# Designing a minibinder against a putative bacterial endonuclease

The target is a putative endonuclease from bacteria.

Target sequence: MRQRQPAVYIMASKRNGTLYTGVTSNLPRRVWQHREGAGGFSERYDCRLLVWFEMHGTMELAIVREKQIKAGSRAKKLKLIETENPLWRDLWPDIIDGAE

Starting binder sequence: SRERREEQERLIRVFERRVARMREDPGMSPSLLARAERALADFRERLEREGPEAFDRLAGPLFLALEDVESEKAAENQ

In silico complex, binder last:
Amino acid sequence: MRQRQPAVYIMASKRNGTLYTGVTSNLPRRVWQHREGAGGFSERYDCRLLVWFEMHGTMELAIVREKQIKAGSRAKKLKLIETENPLWRDLWPDIIDGAE
Amino acid sequence: SRERREEQERLIRVFERRVARMREDPGMSPSLLARAERALADFRERLEREGPEAFDRLAGPLFLALEDVESEKAAENQ
């Protein structure tokens, strides 16, 4: 089954490119919206790669985390990405596979 | 490029695995499975006809169709 939990995520235009931090209750569908350009920011800045995400048990916890990340520096966002995704691979295929 | 083609092939396998799991799911109604099968078949036929440059445009509708099938399956089982 696909994960339908609240999540905080970072989209990127490319390796070390423009970053977008967001929060959602449905990560696969929200990332699809970014990939199709239907999300304003994604259309303007071409942020179509899901490069990092973190699942949370409630939207309240995810929103708190999203605010912490948005308030942080670009360097902190880059560290989040590169710690677990040093190659900046698009993670969307993995989250839509949903086998577990 | 080769990297892009490899990623496209990876996504195709993901979509195929999702439909395969639906075929094996005893809770998946025949009509919902038929919708998923048609969406995958339409995607593959159009991708073959229109070429790899059409991939992103064609993959989105397939993704949404599969999401809708799974949502409706959950609702039918409530």
């Amino acid at each position: 089954m696909r994960q339908r939990q609240p999540a905080v995520y970072i989209m990127a235009s490319k390796r070390n490119g423009t970053l977008y931090t967001g929060v959602t209750s449905n990560l696969p569908r929200r990332v699809w919206q970014h990939r199709e350009g239907a999300g304003g920011f994604s259309e303007r800045y071409d942020c179509r790669l899901l490069v990092w995400f973190e699942m949370h048990g409630t939207m309240e916890l995810a929103i708190v985390r999203e605010k912490q990340i948005k308030a942080g520096s670009r360097a902190k966002k880059l560290k989040l990405i590169e710690t677990e995704n040093p190659l900046w691979r698009d993670l969307w295929p993995d989250i839509i596979d949903g086998a577990e | 490029s080769r990297e892009r083609r490899e990623e496209q092939e990876r996504l195709i396998r993901v979509f195929e695995r999702r439909v395969a799991r639906m075929r094996e799911d005893p809770g998946m109604s025949p009509s919902l499975l038929a919708r998923a099968e048609r969406a995958l078949a339409d995607f593959r036929e159009r991708l073959e006809r229109e070429g790899p440059e059409a991939f992103d445009r064609l993959a989105g509708p397939l993704f949404l169709a599969l999401e809708d099938v799974e949502s409706e399956k959950a609702a039918e089982n409530q």

All structures and binding effects described here are inferred by computation, not observed in experiments.

## Helix 1 and the target's acidic patch

What happens when the starting binder receives R21E and D68E?

Prediction: The variant comes out behind, with no reliable placement on the target. Binder R21, on helix 1, originally forms a salt bridge with target D97 and hydrogen-bonds to its backbone, so glutamate probably turns attraction into repulsion. D68E, on helix 3, keeps the charge that pairs with target R29, but its extra length may also matter. The starting design remains the parent sequence, on which the next variant is built.

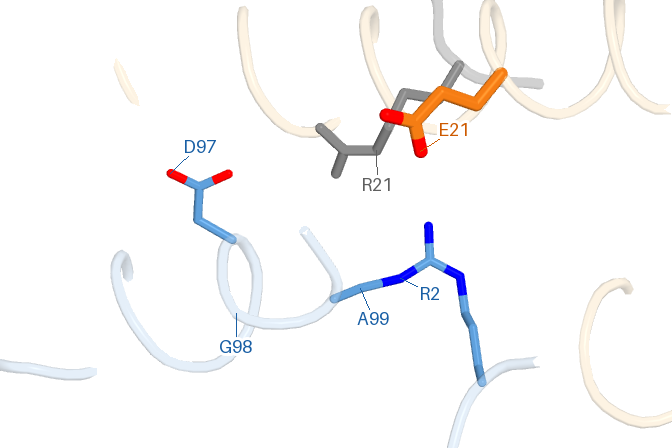
Binder change R21E near target R2, D97, G98 and A99, with the old side chain gray, the new one orange and target residues blue. The close-ups each come from a single predicted structure, whose polar contacts are dashed; only those that persist from model to model count as bonds in the text.

How does the binder fare with E7G and R17M?

Prediction: The pair is expected to diminish binding and is set aside. No dependable complex emerges. Methionine cannot replace the salt bridge from binder R17 to target D97. Binder E7 has no lasting target contact, but glycine there could loosen helix 1.

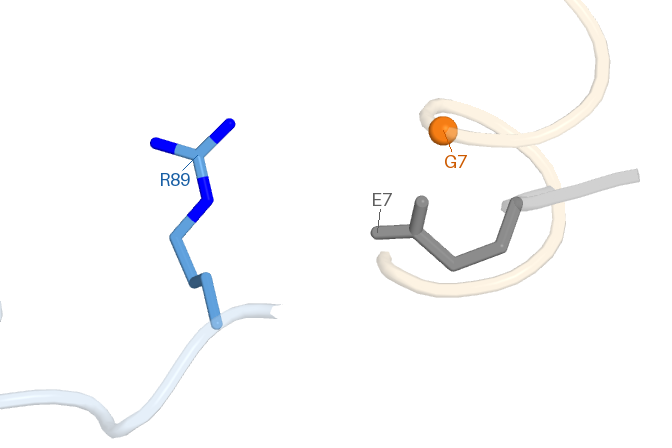
Binder change E7G beside target R89.

What about E7Y together with A59S?

Prediction: The modelled interaction gets stronger, and both changes enter the parent sequence. Unlike the glutamate it replaces, binder Y7 hydrogen-bonds to target R35 and D90 and rests against D90 and P93. Tyrosine suits this mixed surface, offering both a flat ring and a polar hydroxyl. Binder position 59 makes no consistent contact before or after, so Y7 is the likelier contributor, though neither change is tested alone.

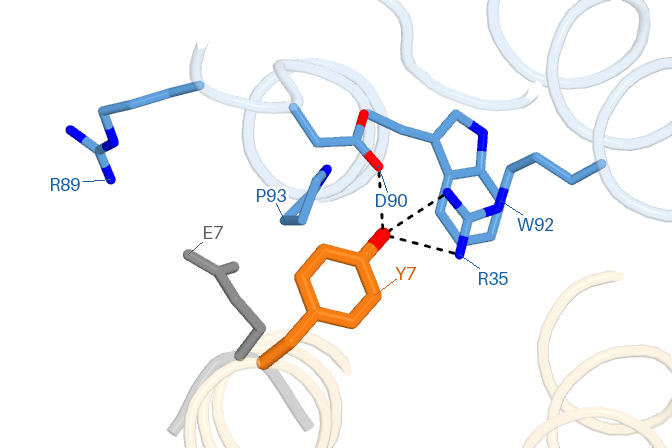
Binder change E7Y among target R35, R89, D90, W92 and P93.

## The two helices and the rim of the site

What do V14A and G60S do together?

Prediction: They are expected to boost binding, and both are carried forward. Binder G60 only grazes target W32, whereas S60 hydrogen-bonds to W32 and E36. Binder A14 keeps valine's contacts with target P93, I96 and D97. Nearby, binder R17 settles against target D97, while binder R18 loses its contacts with target I96 and D97. The new hydrogen bonds plausibly help, although the smaller alanine may contribute too.

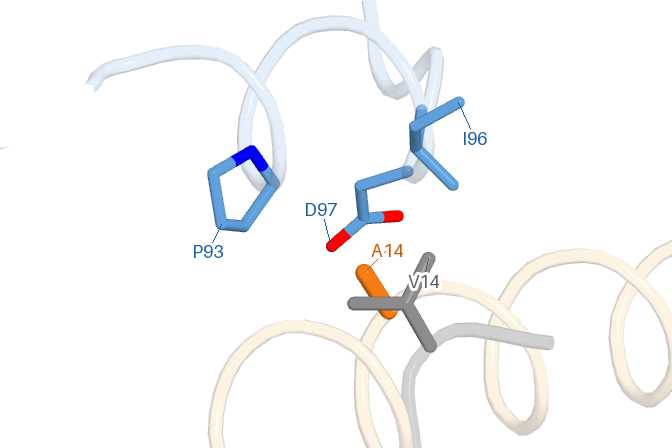
Binder change V14A facing target P93, I96 and D97.

Where do G27L and S71D leave the design?

Prediction: This variant comes out ahead and becomes the parent sequence. Binder S71 hardly reaches target R4, but D71 forms salt bridges with target R2 and R4, and binder E67 also pairs with that R2. Negative charge appears to suit the target's basic N-terminus. Binder loop position 27 has no steady contact in either form, so its share is unknown.

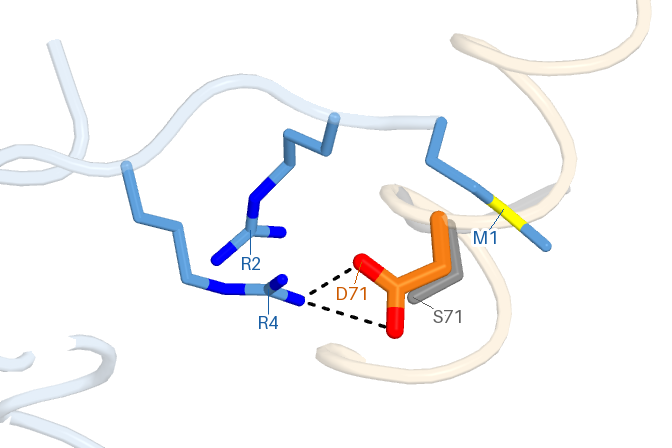
Binder change S71D near target M1, R2 and R4.

What follows from R21N and Q78L?

Prediction: The modelled interaction gets much weaker, and the parent sequence stands. Short, neutral binder N21 only brushes target D97, losing arginine's salt bridge and backbone hydrogen bond. Binder L78 gives up a marginal contact with target M1, and binder E67 and E70 disengage from target R2. Losing the arginine seems the larger cost, but the changes are not separated.

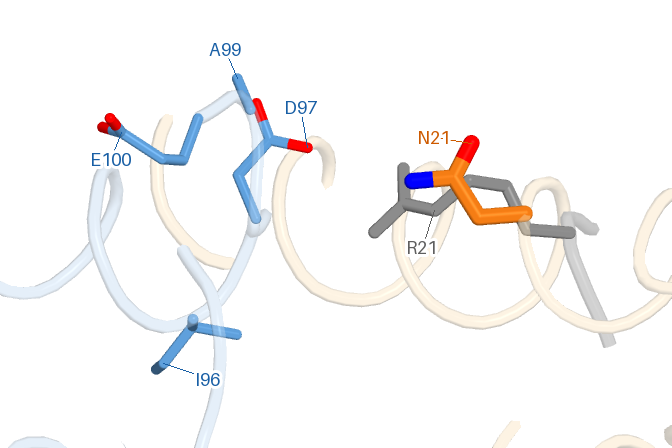
Binder change R21N with target I96, D97, A99 and E100.

## The hydrophobic centre and its charged flanks

How does the interface respond to L11G and F63E?

Prediction: The variant falls far behind and is dropped. It has no convincing bound arrangement. In the parent sequence, binder L11 lies against target W92, P93 and I96, while binder F63 nestles among target P28, R29, W32, W92 and I96. Glycine removes a nonpolar side chain and glutamate brings charge into a largely greasy site, so either could be damaging.

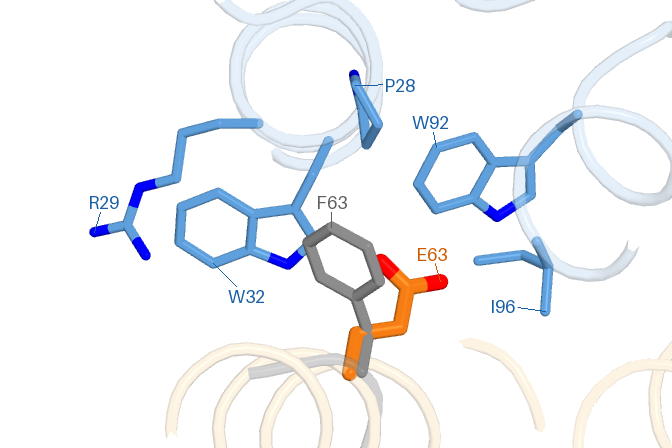
Binder change F63E, overlaid on the parent's pose, with target P28, R29, W32, W92 and I96.

What is the effect of pairing R18Q with R21E?

Prediction: These changes are expected to diminish binding sharply, and neither is kept. The model cannot place the variant with confidence. R18Q removes a positive charge close to target R2, which might seem helpful, but R21E again sets an acid where the binder meets target D97. Any relief is probably outweighed by that reversal.

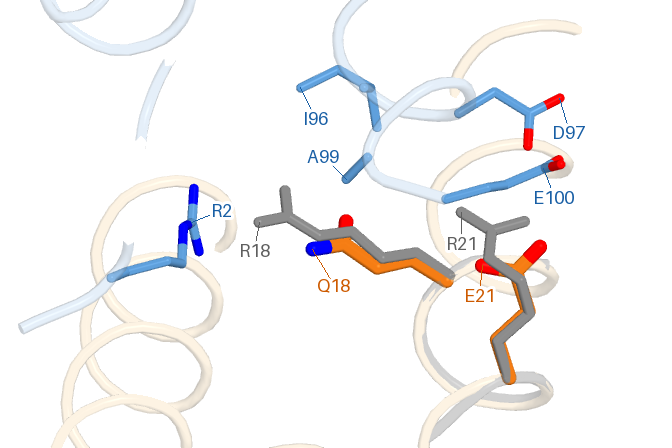
Binder changes R21E and R18Q, overlaid on the parent's pose, with target R2, I96, D97, A99 and E100.

What if helix 3 takes E67Q and D71A?

Prediction: The computed interaction becomes far weaker, leaving the parent sequence in place. In the parent, binder E67 pairs with target R2, and binder D71 with target R2 and R4. Neutral side chains cannot form these salt bridges, which may explain why no well-defined complex appears.

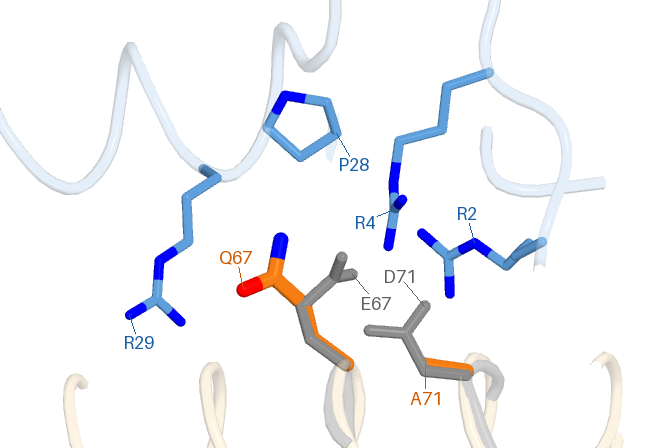
Binder changes E67Q and D71A, overlaid on the parent's pose, with target R2, R4, P28 and R29.

How do F63Y and L64Y compare with the parent sequence?

Prediction: The variant comes out far behind and is discarded. Binder F63 and L64 both lean on target W32 in the parent. Tyrosines add bulk and hydroxyl groups that this snug surface may not accommodate, although the variant's placement is too uncertain to show how.

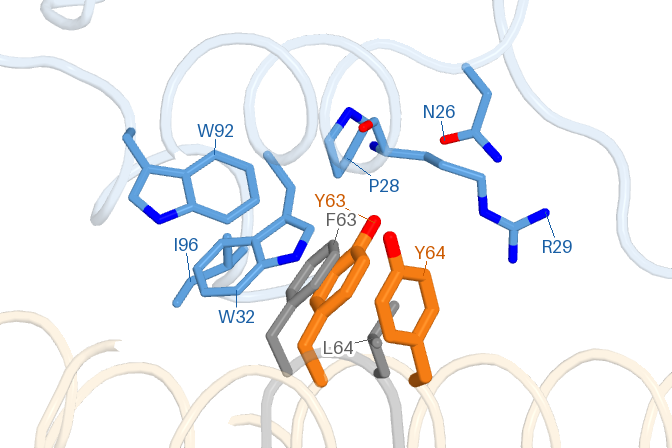
Binder changes F63Y and L64Y with target N26, P28, R29, W32, W92 and I96.

What happens with A14V and S60G, which restore the starting residues?

Prediction: The modelled interaction gets weaker, so binder A14 and S60 stay. Binder V14 touches the same target residues as alanine, but binder G60 loses the hydrogen bonds to target W32 and E36. Binder R18 regains contact with target D97, while binder D71 loses its bridge to target R2. This supports the earlier gain from the pair without separating its members.

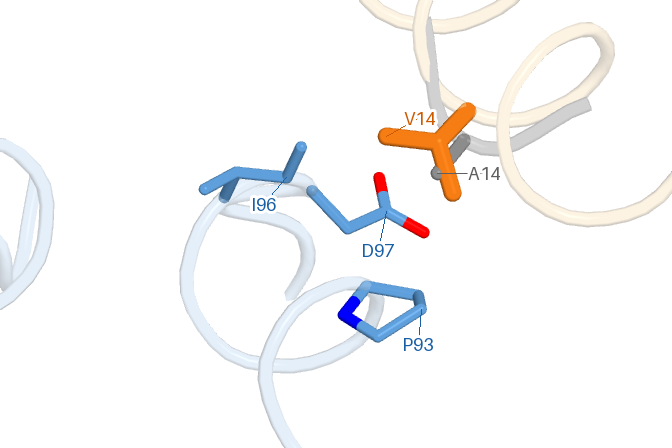
Binder change A14V against target P93, I96 and D97.

## Along helix 3

What comes of combining L64S and D71A?

Prediction: The combination is expected to diminish binding greatly and is not retained. No trustworthy complex is found. Serine is probably too small and polar to cover target W32 as binder L64 does, and alanine cannot pair with target R2 and R4. Either loss could contribute.

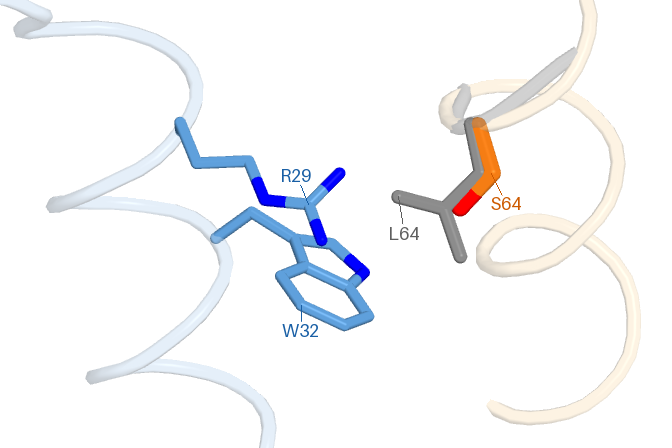
Binder change L64S, overlaid on the parent's pose, with target R29 and W32.

What does D56F do on its own?

Prediction: This variant lands far behind, and the parent sequence is unchanged. Binder D56 only skims target R35, whereas F56 lies against it. Elsewhere, binder E67 and D71 lose their salt bridges to target R2, and binder R18 is no longer near that arginine. The bulky ring may shift the binder, gaining a local contact at the expense of distant ones.

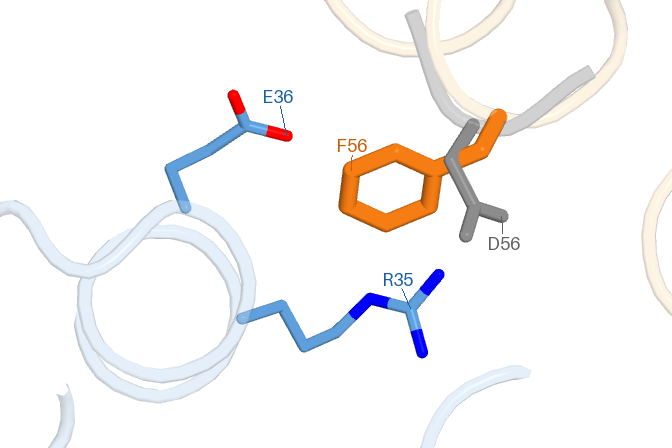
Binder change D56F beside target R35 and E36.

How does a variant with R21Q and E70R fare?

Prediction: The modelled interaction gets much weaker, and both changes are left behind. The bound arrangement is uncertain. Glutamine lacks the charge that binder R21 offers target D97, and E70R puts a positive side chain where the parent touches target R2. Both plausibly spoil the charge matching.

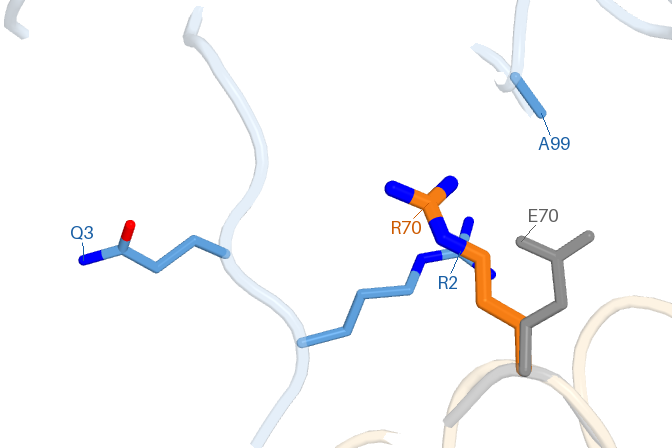
Binder change E70R, overlaid on the parent's pose, with target R2, Q3 and A99.

What happens when F63Y is made alone?

Prediction: It is expected to diminish binding markedly, so phenylalanine stays. Binder Y63 still touches target P28, W32, W92 and I96, and adds hydrogen bonds to the backbone of target P28 and R29. However, its packing against target R29 disappears, as does the bridge from binder D71 to target R4. Fitting and burying the hydroxyl may cost more than its hydrogen bonds return.

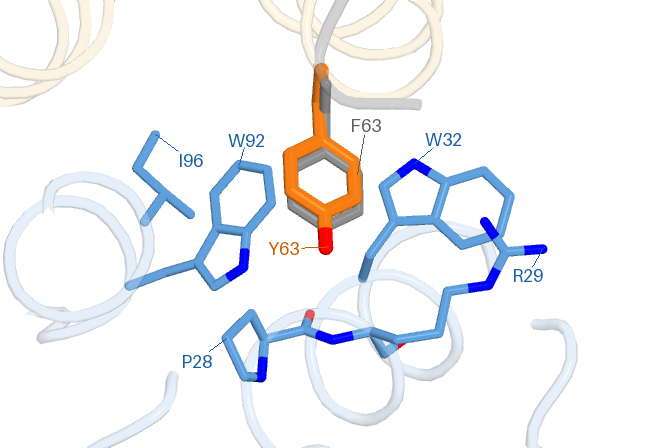
Binder change F63Y among target P28, R29, W32, W92 and I96.

What is the effect of P61R?

Prediction: The variant comes out ahead and becomes the parent sequence. Neither residue at binder position 61 touches the target consistently, so contacts do not explain the gain. Proline lacks a backbone amide hydrogen and constrains helix geometry, and replacing it might let helix 3 sit more favorably.

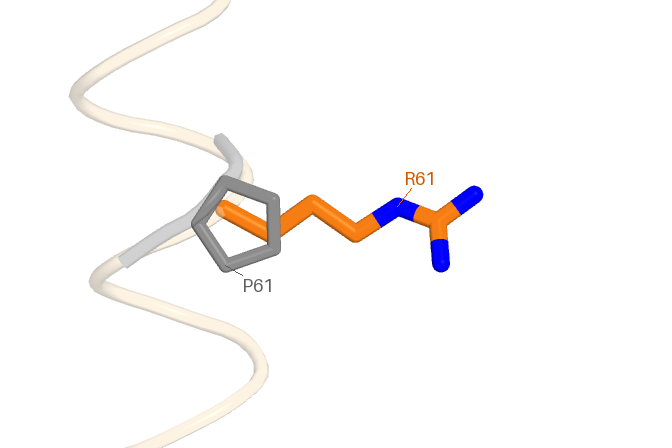
Binder change P61R, with no target residue close enough to be drawn.

## The whole interface

The best design overall carries E7Y, V14A, G27L, A59S, G60S, P61R and S71D. It comes out far ahead of the starting binder in the prediction, with a confidently modelled interface.

Final binder sequence: SRERREYQERLIRAFERRVARMREDPLMSPSLLARAERALADFRERLEREGPEAFDRLSSRLFLALEDVEDEKAAENQ

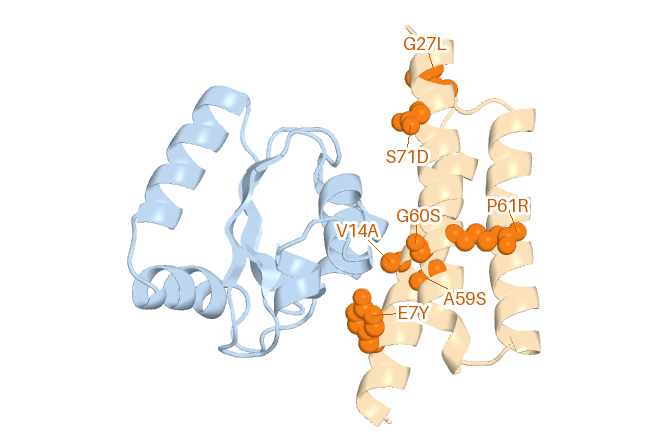
The final complex, with the target pale blue, the binder pale orange and side chains that differ from the start as orange spheres.

The predictions favor a nonpolar centre, with binder L11, A14, F15, F63 and L64 covering the target surface around W32, W92, P93 and I96. The clearest preference is at binder position 63, where phenylalanine does far better than tyrosine.

Around that centre, they favor hydrogen bonds from binder Y7 to target R35 and D90, and from a small binder S60 to target W32 and E36, though each arrives with a second change. Away from the contacts, arginine is preferred to proline at binder position 61.

The favored charges complement the target. Binder R10 pairs with target D94, and binder R17 and R21 with target D97. Acids on helix 3 suit the target's N-terminal arginines: binder E67 pairs with target R4 in the final model, while the bridges from binder D71 vary between models and are absent from that one.

The predictions argue against neutralizing or reversing these charges, especially at binder position 21, placing small or polar residues at binder positions 11, 63 and 64, and putting phenylalanine at binder position 56. They favor a new contact when the nonpolar centre and its charged flanks stay engaged.